The starting design was a 123-residue nanobody (VHH) directed against dihydroorotase from Flavobacteriaceae. Every structure and binding outcome described here was computed, not measured.

Target sequence: MKTTIFTLLMCCFLSFSNYSQIASDQVKVGDTFTIAKVKMDNYEHIKFPRKNFIIKRGGIATYQNIVNQKVEITSLEEKKDGKIEATIQLKNGKYFFKSHKYIKVNLDEALKEKELI

Starting nanobody: DVQLVESGGGLVQAGGSLRLSCAASGFTVSRVVTYWGRQAPGKGREWVSGIGLRGGRKYYASSVKGRFTISRDNAKNTLYLQMNNLKPEDTALYYCATNLAPPDDDGEVIQYWGQGTQVTVSS

A model of the two together, with the target as the first chain:
């Protein structure tokens, strides 16, 4: 229903504002996404831990094995400010940085800014 | 304290109906993802049905689609599963579940499960 109703208007194209609605209403635990490559590995809405916390857990602070990896949604919660916070885990069964099984995500923003696709 | 209490199970003839309830406390069902699962004797746990946080979009496993209906009463903090046209294959312990990420411990997700309510469908 949603995709048919939102058929393209060829004459005037704006970035679709509907990205946020898709995330907030159509995501469930178990849904799969991909971590996109972003400039300088500067993720604003995928809340990767700071390097010192990674190292404290015995991890390796590199993004090489995270970029382009598939993840699945493991929890969803609407926070007091109205944002949808998700957690993600790697689908390959490995830990982020070898130290973190789950990472928190501002889901609508990560999808809108294409940090998560 | 997170708590999930299921009720409404029982013995029913094939083709019959039951309505399950899941009373939740310690979290808000409209703000934290909550869903139904089941476990048949000698089998693993199976996800059955879930409901979206905001728009109330409803999700179903293919084995129950068209027969089961999930709903939520936010005032009672309660999740429901209406089960129609029940089959012997639907015999299982039915439970509701939620996944929570603690605010202070990045890298944790805790699954909570109720004790379940038994549904037995006789031929």
């Amino acid at each position: 229903m949603k995709t048919t109703i939102f058929t393209l208007l060829m004459c005037c194209f704006l970035s679709f504002s509907n990205y946020s609605q898709i995330a907030s209403d159509q995501v469930k635990v178990g849904d799969t996404f991909t971590i996109a490559k972003v400039k300088m590995d500067n993720y604003e809405h995928i809340k990767f831990p700071r390097k010192n916390f990674i190292i404290k857990r015995g991890g390796i602070a590199t993004y090489q094995n995270i970029v382009n990896q598939k993840v699945e949604i493991t929890s969803l919660e609407e926070k007091k400010d109205g944002k949808i916070e998700a957690t993600i885990q790697l689908k390959n069964g490995k830990y982020f940085f070898k130290s973190h099984k789950y990472i928190k995500v501002n889901l609508d923003e990560a999808l809108k800014e294409k940090e998560l696709i | 304290d997170v708590q999930l209490v299921e009720s409404g199970g029982g013995l029913v003839q094939a083709g019959g109906s039951l309505r399950l309830s899941c009373a939740a406390s310690g979290f808000t069902v409209s703000r934290v993802v909550t869903y139904w699962g089941r476990q048949a004797p000698g089998k693993g746990r199976e996800w059955v049905s879930g409901i979206g946080l905001r728009g109330g979009r409803k999700y179903y496993a293919s084995s129950v689609k068209g027969r089961f209906t999930i709903s939520r009463d936010n005032a009672k903090n309660t999740l429901y599963l209406q089960m129609n046209n029940l089959k012997p294959e639907d015999t299982a312990l039915y439970y509701c579940a939620t996944n929570l990420a603690p605010p202070d411990d990045d890298g944790e997700v805790i699954q909570y499960w109720g004790q379940g309510t038994q549904v037995t469908v006789s031929s």

Residues are numbered sequentially along each chain, not by an antibody scheme. In CDR1, R31 and V33 paired backbone to backbone with target strand residues E78 and L76, and R31 also formed a salt bridge with E78. In CDR2, L53 lay against target L76, E77 and I84, while R54 and Y59 hydrogen-bonded to the target backbone. Framework W47 met target K28, and CDR3 engaged through N99, P102 and V109. Each mutant was built from and compared with the reference, the best design so far.

## Mutant 1: R54G, D105F

What R54G with D105F produced was essentially unaltered predicted binding. Position 54 traded its hydrogen bond to target G82 for backbone bonds to S24 and D25. Binder F105 settled against target T87, Y102 and K104, but binder P102 lost its bond to K104. Gains and losses may have cancelled.

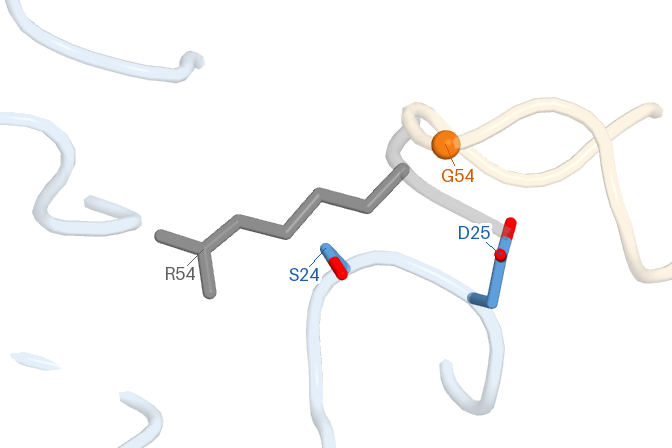
R54G near target S24 and D25, with the old side chain in gray, the new in orange and target residues in blue. The close-ups each come from a single predicted structure, whose polar contacts are dashed; only those that persist from model to model count as bonds in the text.

## Mutant 2: R31E, Y59W

Our model estimated that R31E with Y59W greatly diminished binding. The nanobody could not be placed reliably. Glutamate would face the like charge of target E78, and tryptophan lacks the hydroxyl that presumably bonded to the backbone of target D25 and Q26; either could have been responsible.

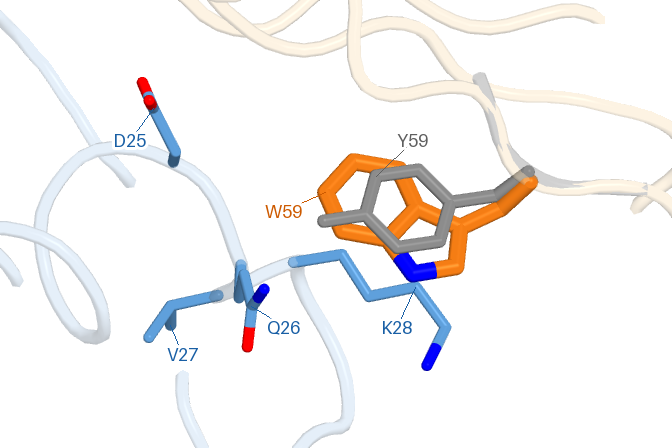
Y59W beside target residues D25 to K28.

## Mutant 3: L53Y, R54H

The L53Y, R54H mutant was predicted to bind far more loosely than the reference. Its position on the target was uncertain. Tyrosine may have been too large for leucine's place against target L76, E77 and I84, or histidine too short to reach G82.

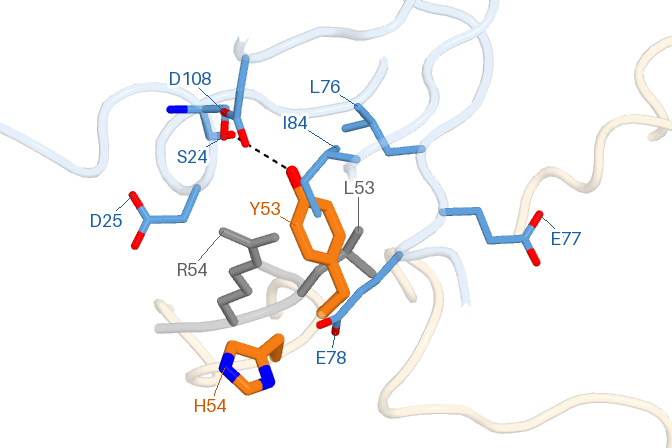
L53Y and R54H with target D25, L76, E77 and I84.

## Mutant 4: A101G, G107A

A101G with G107A produced weaker computed binding. Both original residues had only grazed the target, and no dependable complex emerged, so contacts did not explain the loss. Moving a glycine within CDR3 may have altered its shape.

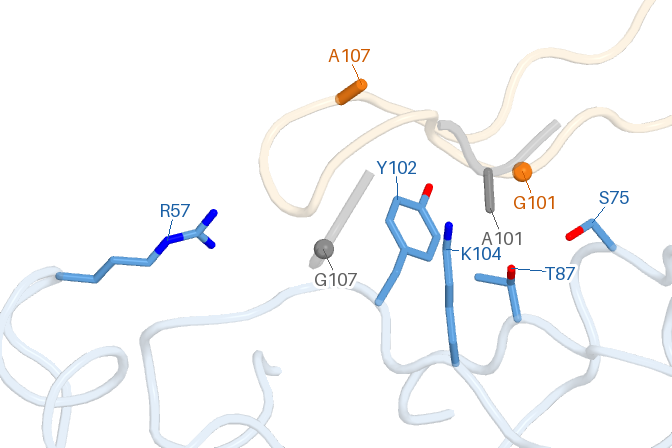
A101G and G107A with target S75, T87, Y102 and K104.

## Mutant 5: A101E

By our model's estimate, A101E alone sharply reduced binding. Alanine had sat just within reach of target S75, T87 and K104, and the mutant found no convincing placement. A longer, charged side chain probably fitted poorly there, especially near target E77.

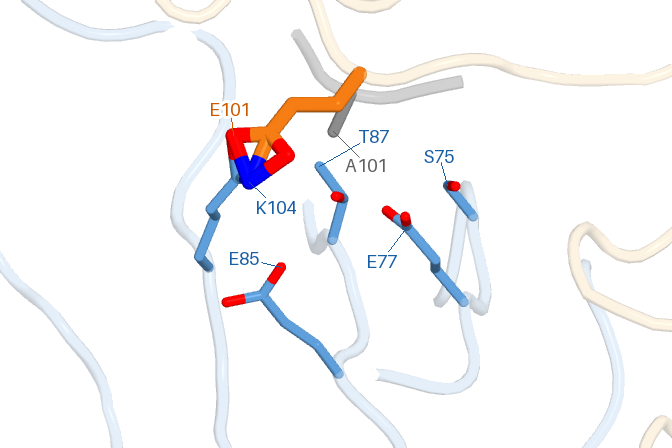
A101E among target S75, E77, E85, T87 and K104.

## Mutant 6: N99W, D105E

With N99W and D105E, the nanobody was expected to bind much more loosely. No reliable arrangement was found. Binder N99 had hydrogen-bonded to the backbone of target T74, whereas D105 had scarcely touched the target, making the bulky tryptophan the likelier cause.

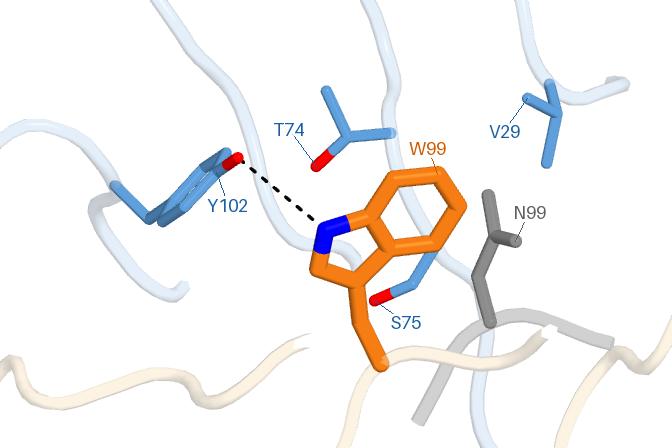
N99W with target V29, T74, S75 and Y102.

## Mutant 7: R54L, P102D

What R54L with P102D yielded was about the same modelled affinity. Binder L54 gave up target G82 and rested on D25, which gained hydrogen bonds from the CDR2 backbone. Binder D102 kept the bond to target K104, as a main-chain interaction can.

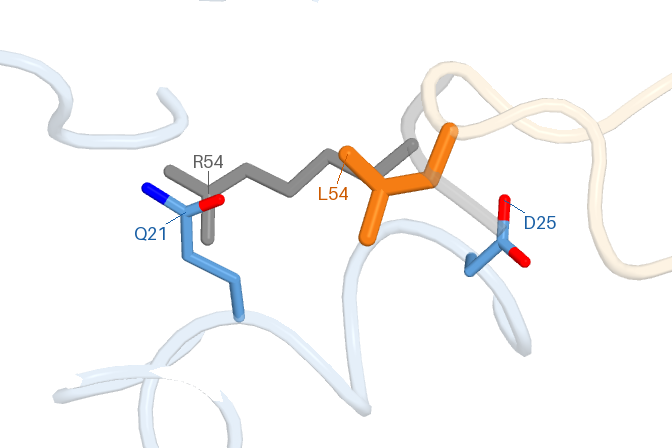
R54L near target Q21 and D25.

## Mutant 8: R31K, R54F

Our model estimated that R31K with R54F weakened binding severely. The complex was poorly defined. Lysine retained the positive charge suited to target E78, but phenylalanine could not replace arginine's bond to target G82. Since mutants 1 and 7 had tolerated losing that bond, ring bulk was a more plausible problem.

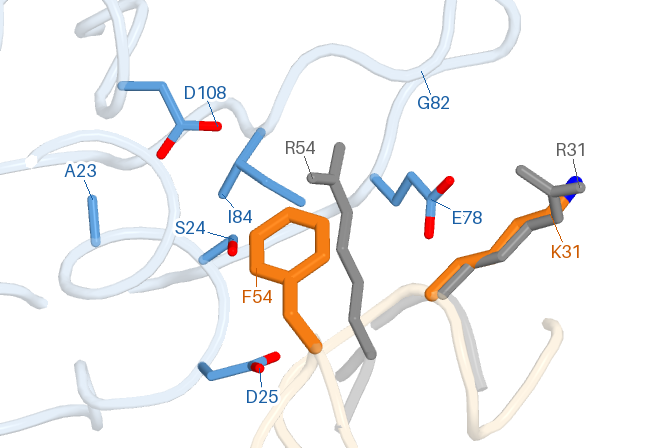
R54F and R31K with target D25, E78, G82 and I84.

## Mutant 9: R57K

The R57K mutant was predicted to be on par with the reference, still the starting design. Arginine had only brushed target D25 and Q26; lysine lay against Q26 and hydrogen-bonded to it. That bond may have merely replaced one with water.

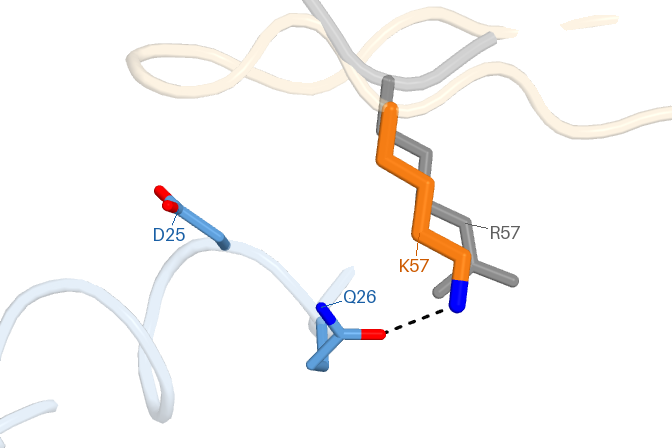
R57K beside target D25 and Q26.

## Mutant 10: R57Y, D105W

R57Y with D105W produced tighter predicted binding, and this mutant became the reference. Two marginal, charged residues gave way to broad rings: binder Y57 covered target D25 and Q26, and binder W105 met target R57 and H100. Binder E108 also gained a salt bridge to target K101 and a hydrogen bond to Y102. Neither mutation could be credited separately.

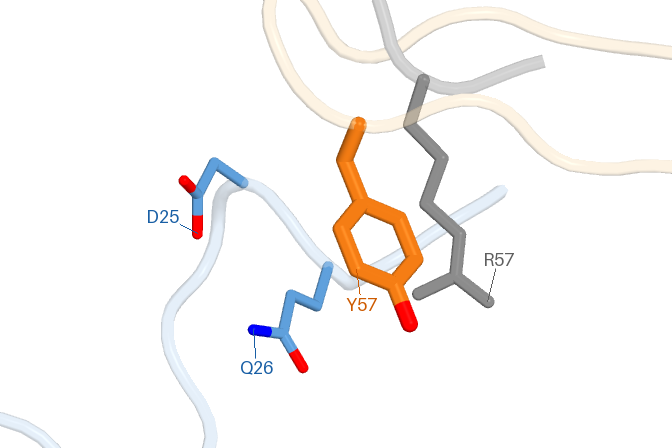
R57Y beside target D25 and Q26.

## Mutant 11: G52L, W105D

Our model indicated that G52L with W105D greatly diminished binding. Leucine pressed against target D25, Q26 and K28, apparently crowding binder Y59, which lost its bonds to the backbone of target Q26 and V27. Restoring aspartate also removed the tryptophan's packing.

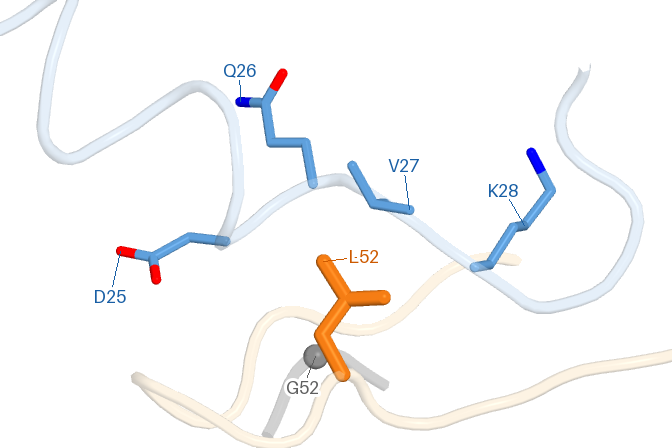
G52L with target residues D25 to K28.

## Mutant 12: L100Q

The L100Q mutant was computed to bind more tightly and became the reference. Neither side chain made a lasting target contact, so the effect was probably indirect. Elsewhere, binder V33 gained packing against target V29 and S75, and binder G55 a backbone bond to target D25.

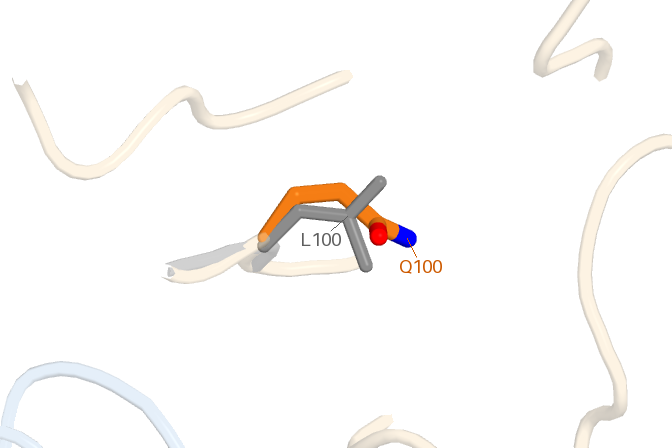
L100Q, with no target residue close enough to be drawn.

## Mutant 13: R31Y, E108L

What R31Y with E108L produced was weaker predicted binding. Binder Y31 preserved the backbone pairing and packing with target E78, though not arginine's additional hydrogen bond. Leucine could form neither the salt bridge to target K101 nor the bond to Y102, plausibly the greater cost.

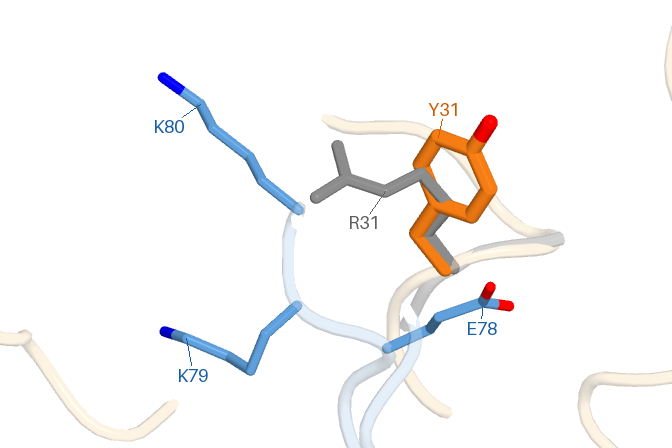
R31Y near target E78, K79 and K80.

## Mutant 14: Y59R, N99H

Our model estimated that Y59R with N99H left binding about unchanged. Histidine reproduced asparagine's contacts with target V29, T74 and S75. Binder R59 lost bonds to the backbone of target D25 and V27 and approached the like-charged K28, but a new salt bridge to target D31 may have compensated.

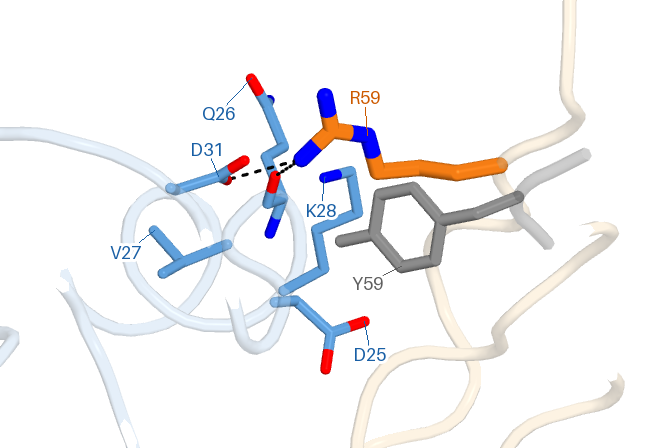
Y59R with target Q26, K28 and D31.

## Mutant 15: N99G, V109Y

The N99G, V109Y mutant was predicted to be a far looser binder than the reference. It could not be positioned with confidence. Glycine removed the side chain bonded to target T74, and tyrosine may have overfilled valine's site against target T74, T87 and Y102.

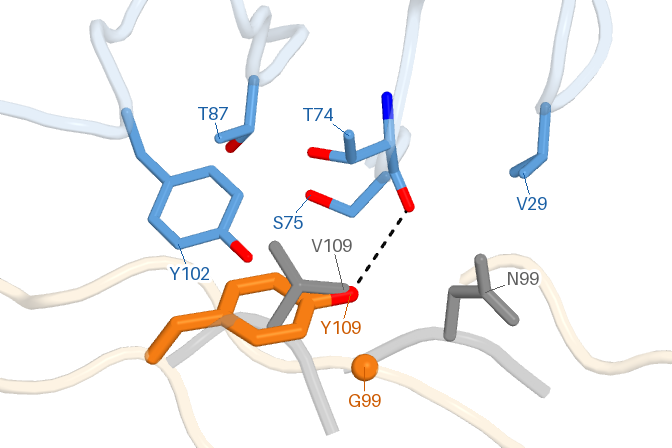
V109Y and N99G with target V29, T74, S75, T87 and Y102.

## Mutant 16: Y57R, W105D

Reverting both aromatic residues, through Y57R and W105D, produced weaker modelled binding. Binder R57 still engaged target Q26, but binder D105 did not replace the packing against target R57 and H100, and binder E108 lost its bond to target Y102. This agreed with mutant 10.

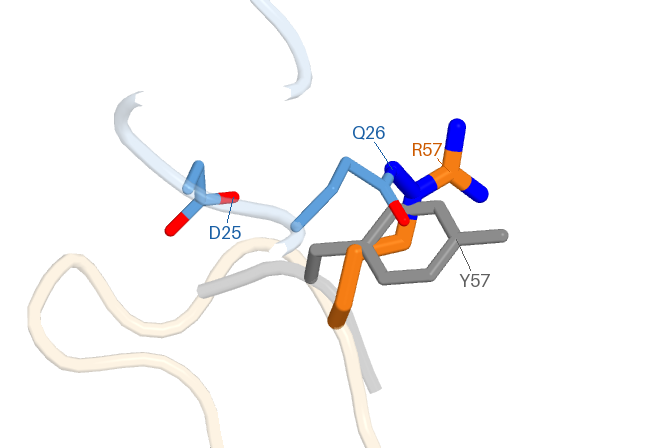
Y57R beside target D25 and Q26.

## Mutant 17: P103Q, I110H

Our model estimated that P103Q with I110H boosted binding, and both were carried forward. Neither new residue held a steady target contact. However, binder P102 now rested on target T87 and Y102, and binder W105 reached target F53, suggesting that CDR3 had settled more closely.

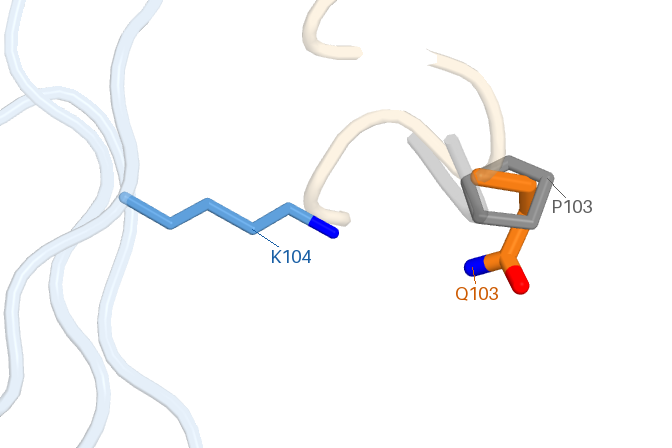
P103Q near target K104.

## Mutant 18: R54W, N99I

With R54W and N99I, predicted binding was far looser than for the reference. No trustworthy complex was obtained. Isoleucine's side chain could not hydrogen-bond to target T74, and tryptophan may not have fitted where arginine had met target G82 and I84.

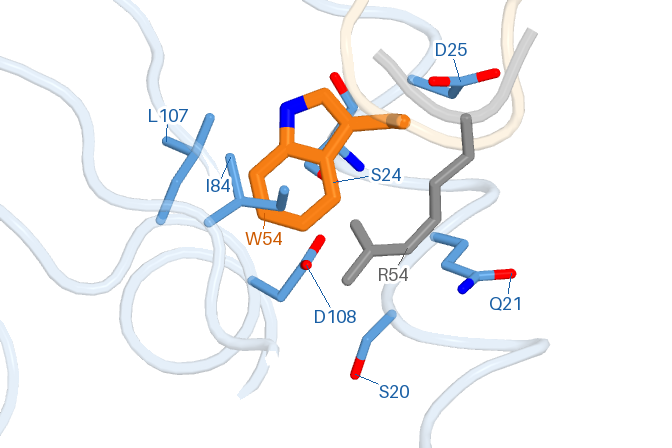
R54W with target S24, D25 and I84.

## Final design and target preferences

The best design was mutant 17, carrying R57Y, L100Q, P103Q, D105W and I110H. It was predicted to bind far better than the starting nanobody, with a confidently modelled interface.

Final nanobody: DVQLVESGGGLVQAGGSLRLSCAASGFTVSRVVTYWGRQAPGKGREWVSGIGLRGGYKYYASSVKGRFTISRDNAKNTLYLQMNNLKPEDTALYYCATNQAPQDWDGEVHQYWGQGTQVTVSS

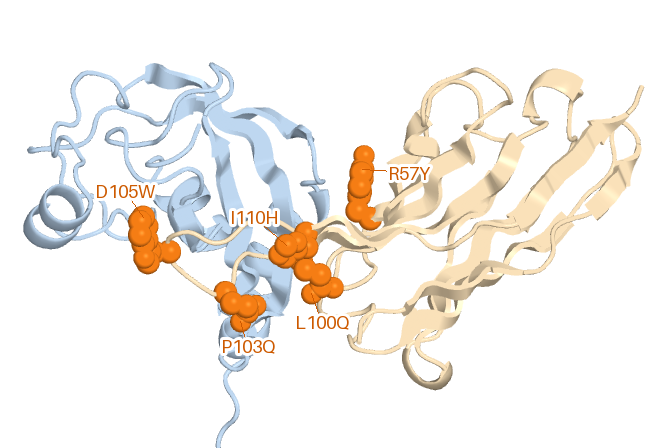
The final complex, with the target in pale blue, the binder in pale orange and side chains that differ from the start as orange spheres.

The predictions favored a binder that kept CDR1 paired with the target's L76–E78 strand, supported by aliphatic V33 and L53. They also favored side chains able to hydrogen-bond to the target backbone at binder positions 59 (tyrosine or arginine) and 99 (asparagine or histidine). Aromatic residues at binder 57 and 105 helped as a pair, while acidic E108 complemented target K101 and compact V109 fitted against target T87 and Y102. Polar replacements at binder 100, and at 103 and 110 together, helped without steady contacts of their own.

The predictions disfavored glutamate in place of the binder's small A101. Less certainly, because these mutations came in pairs, they argued against added bulk at binder 52, 53 and 109, rings at 54, glycine or large hydrophobic residues at 99, and loss of the charge at 108. Every mutant that replaced binder R31 also fared worse, although none tested that position alone.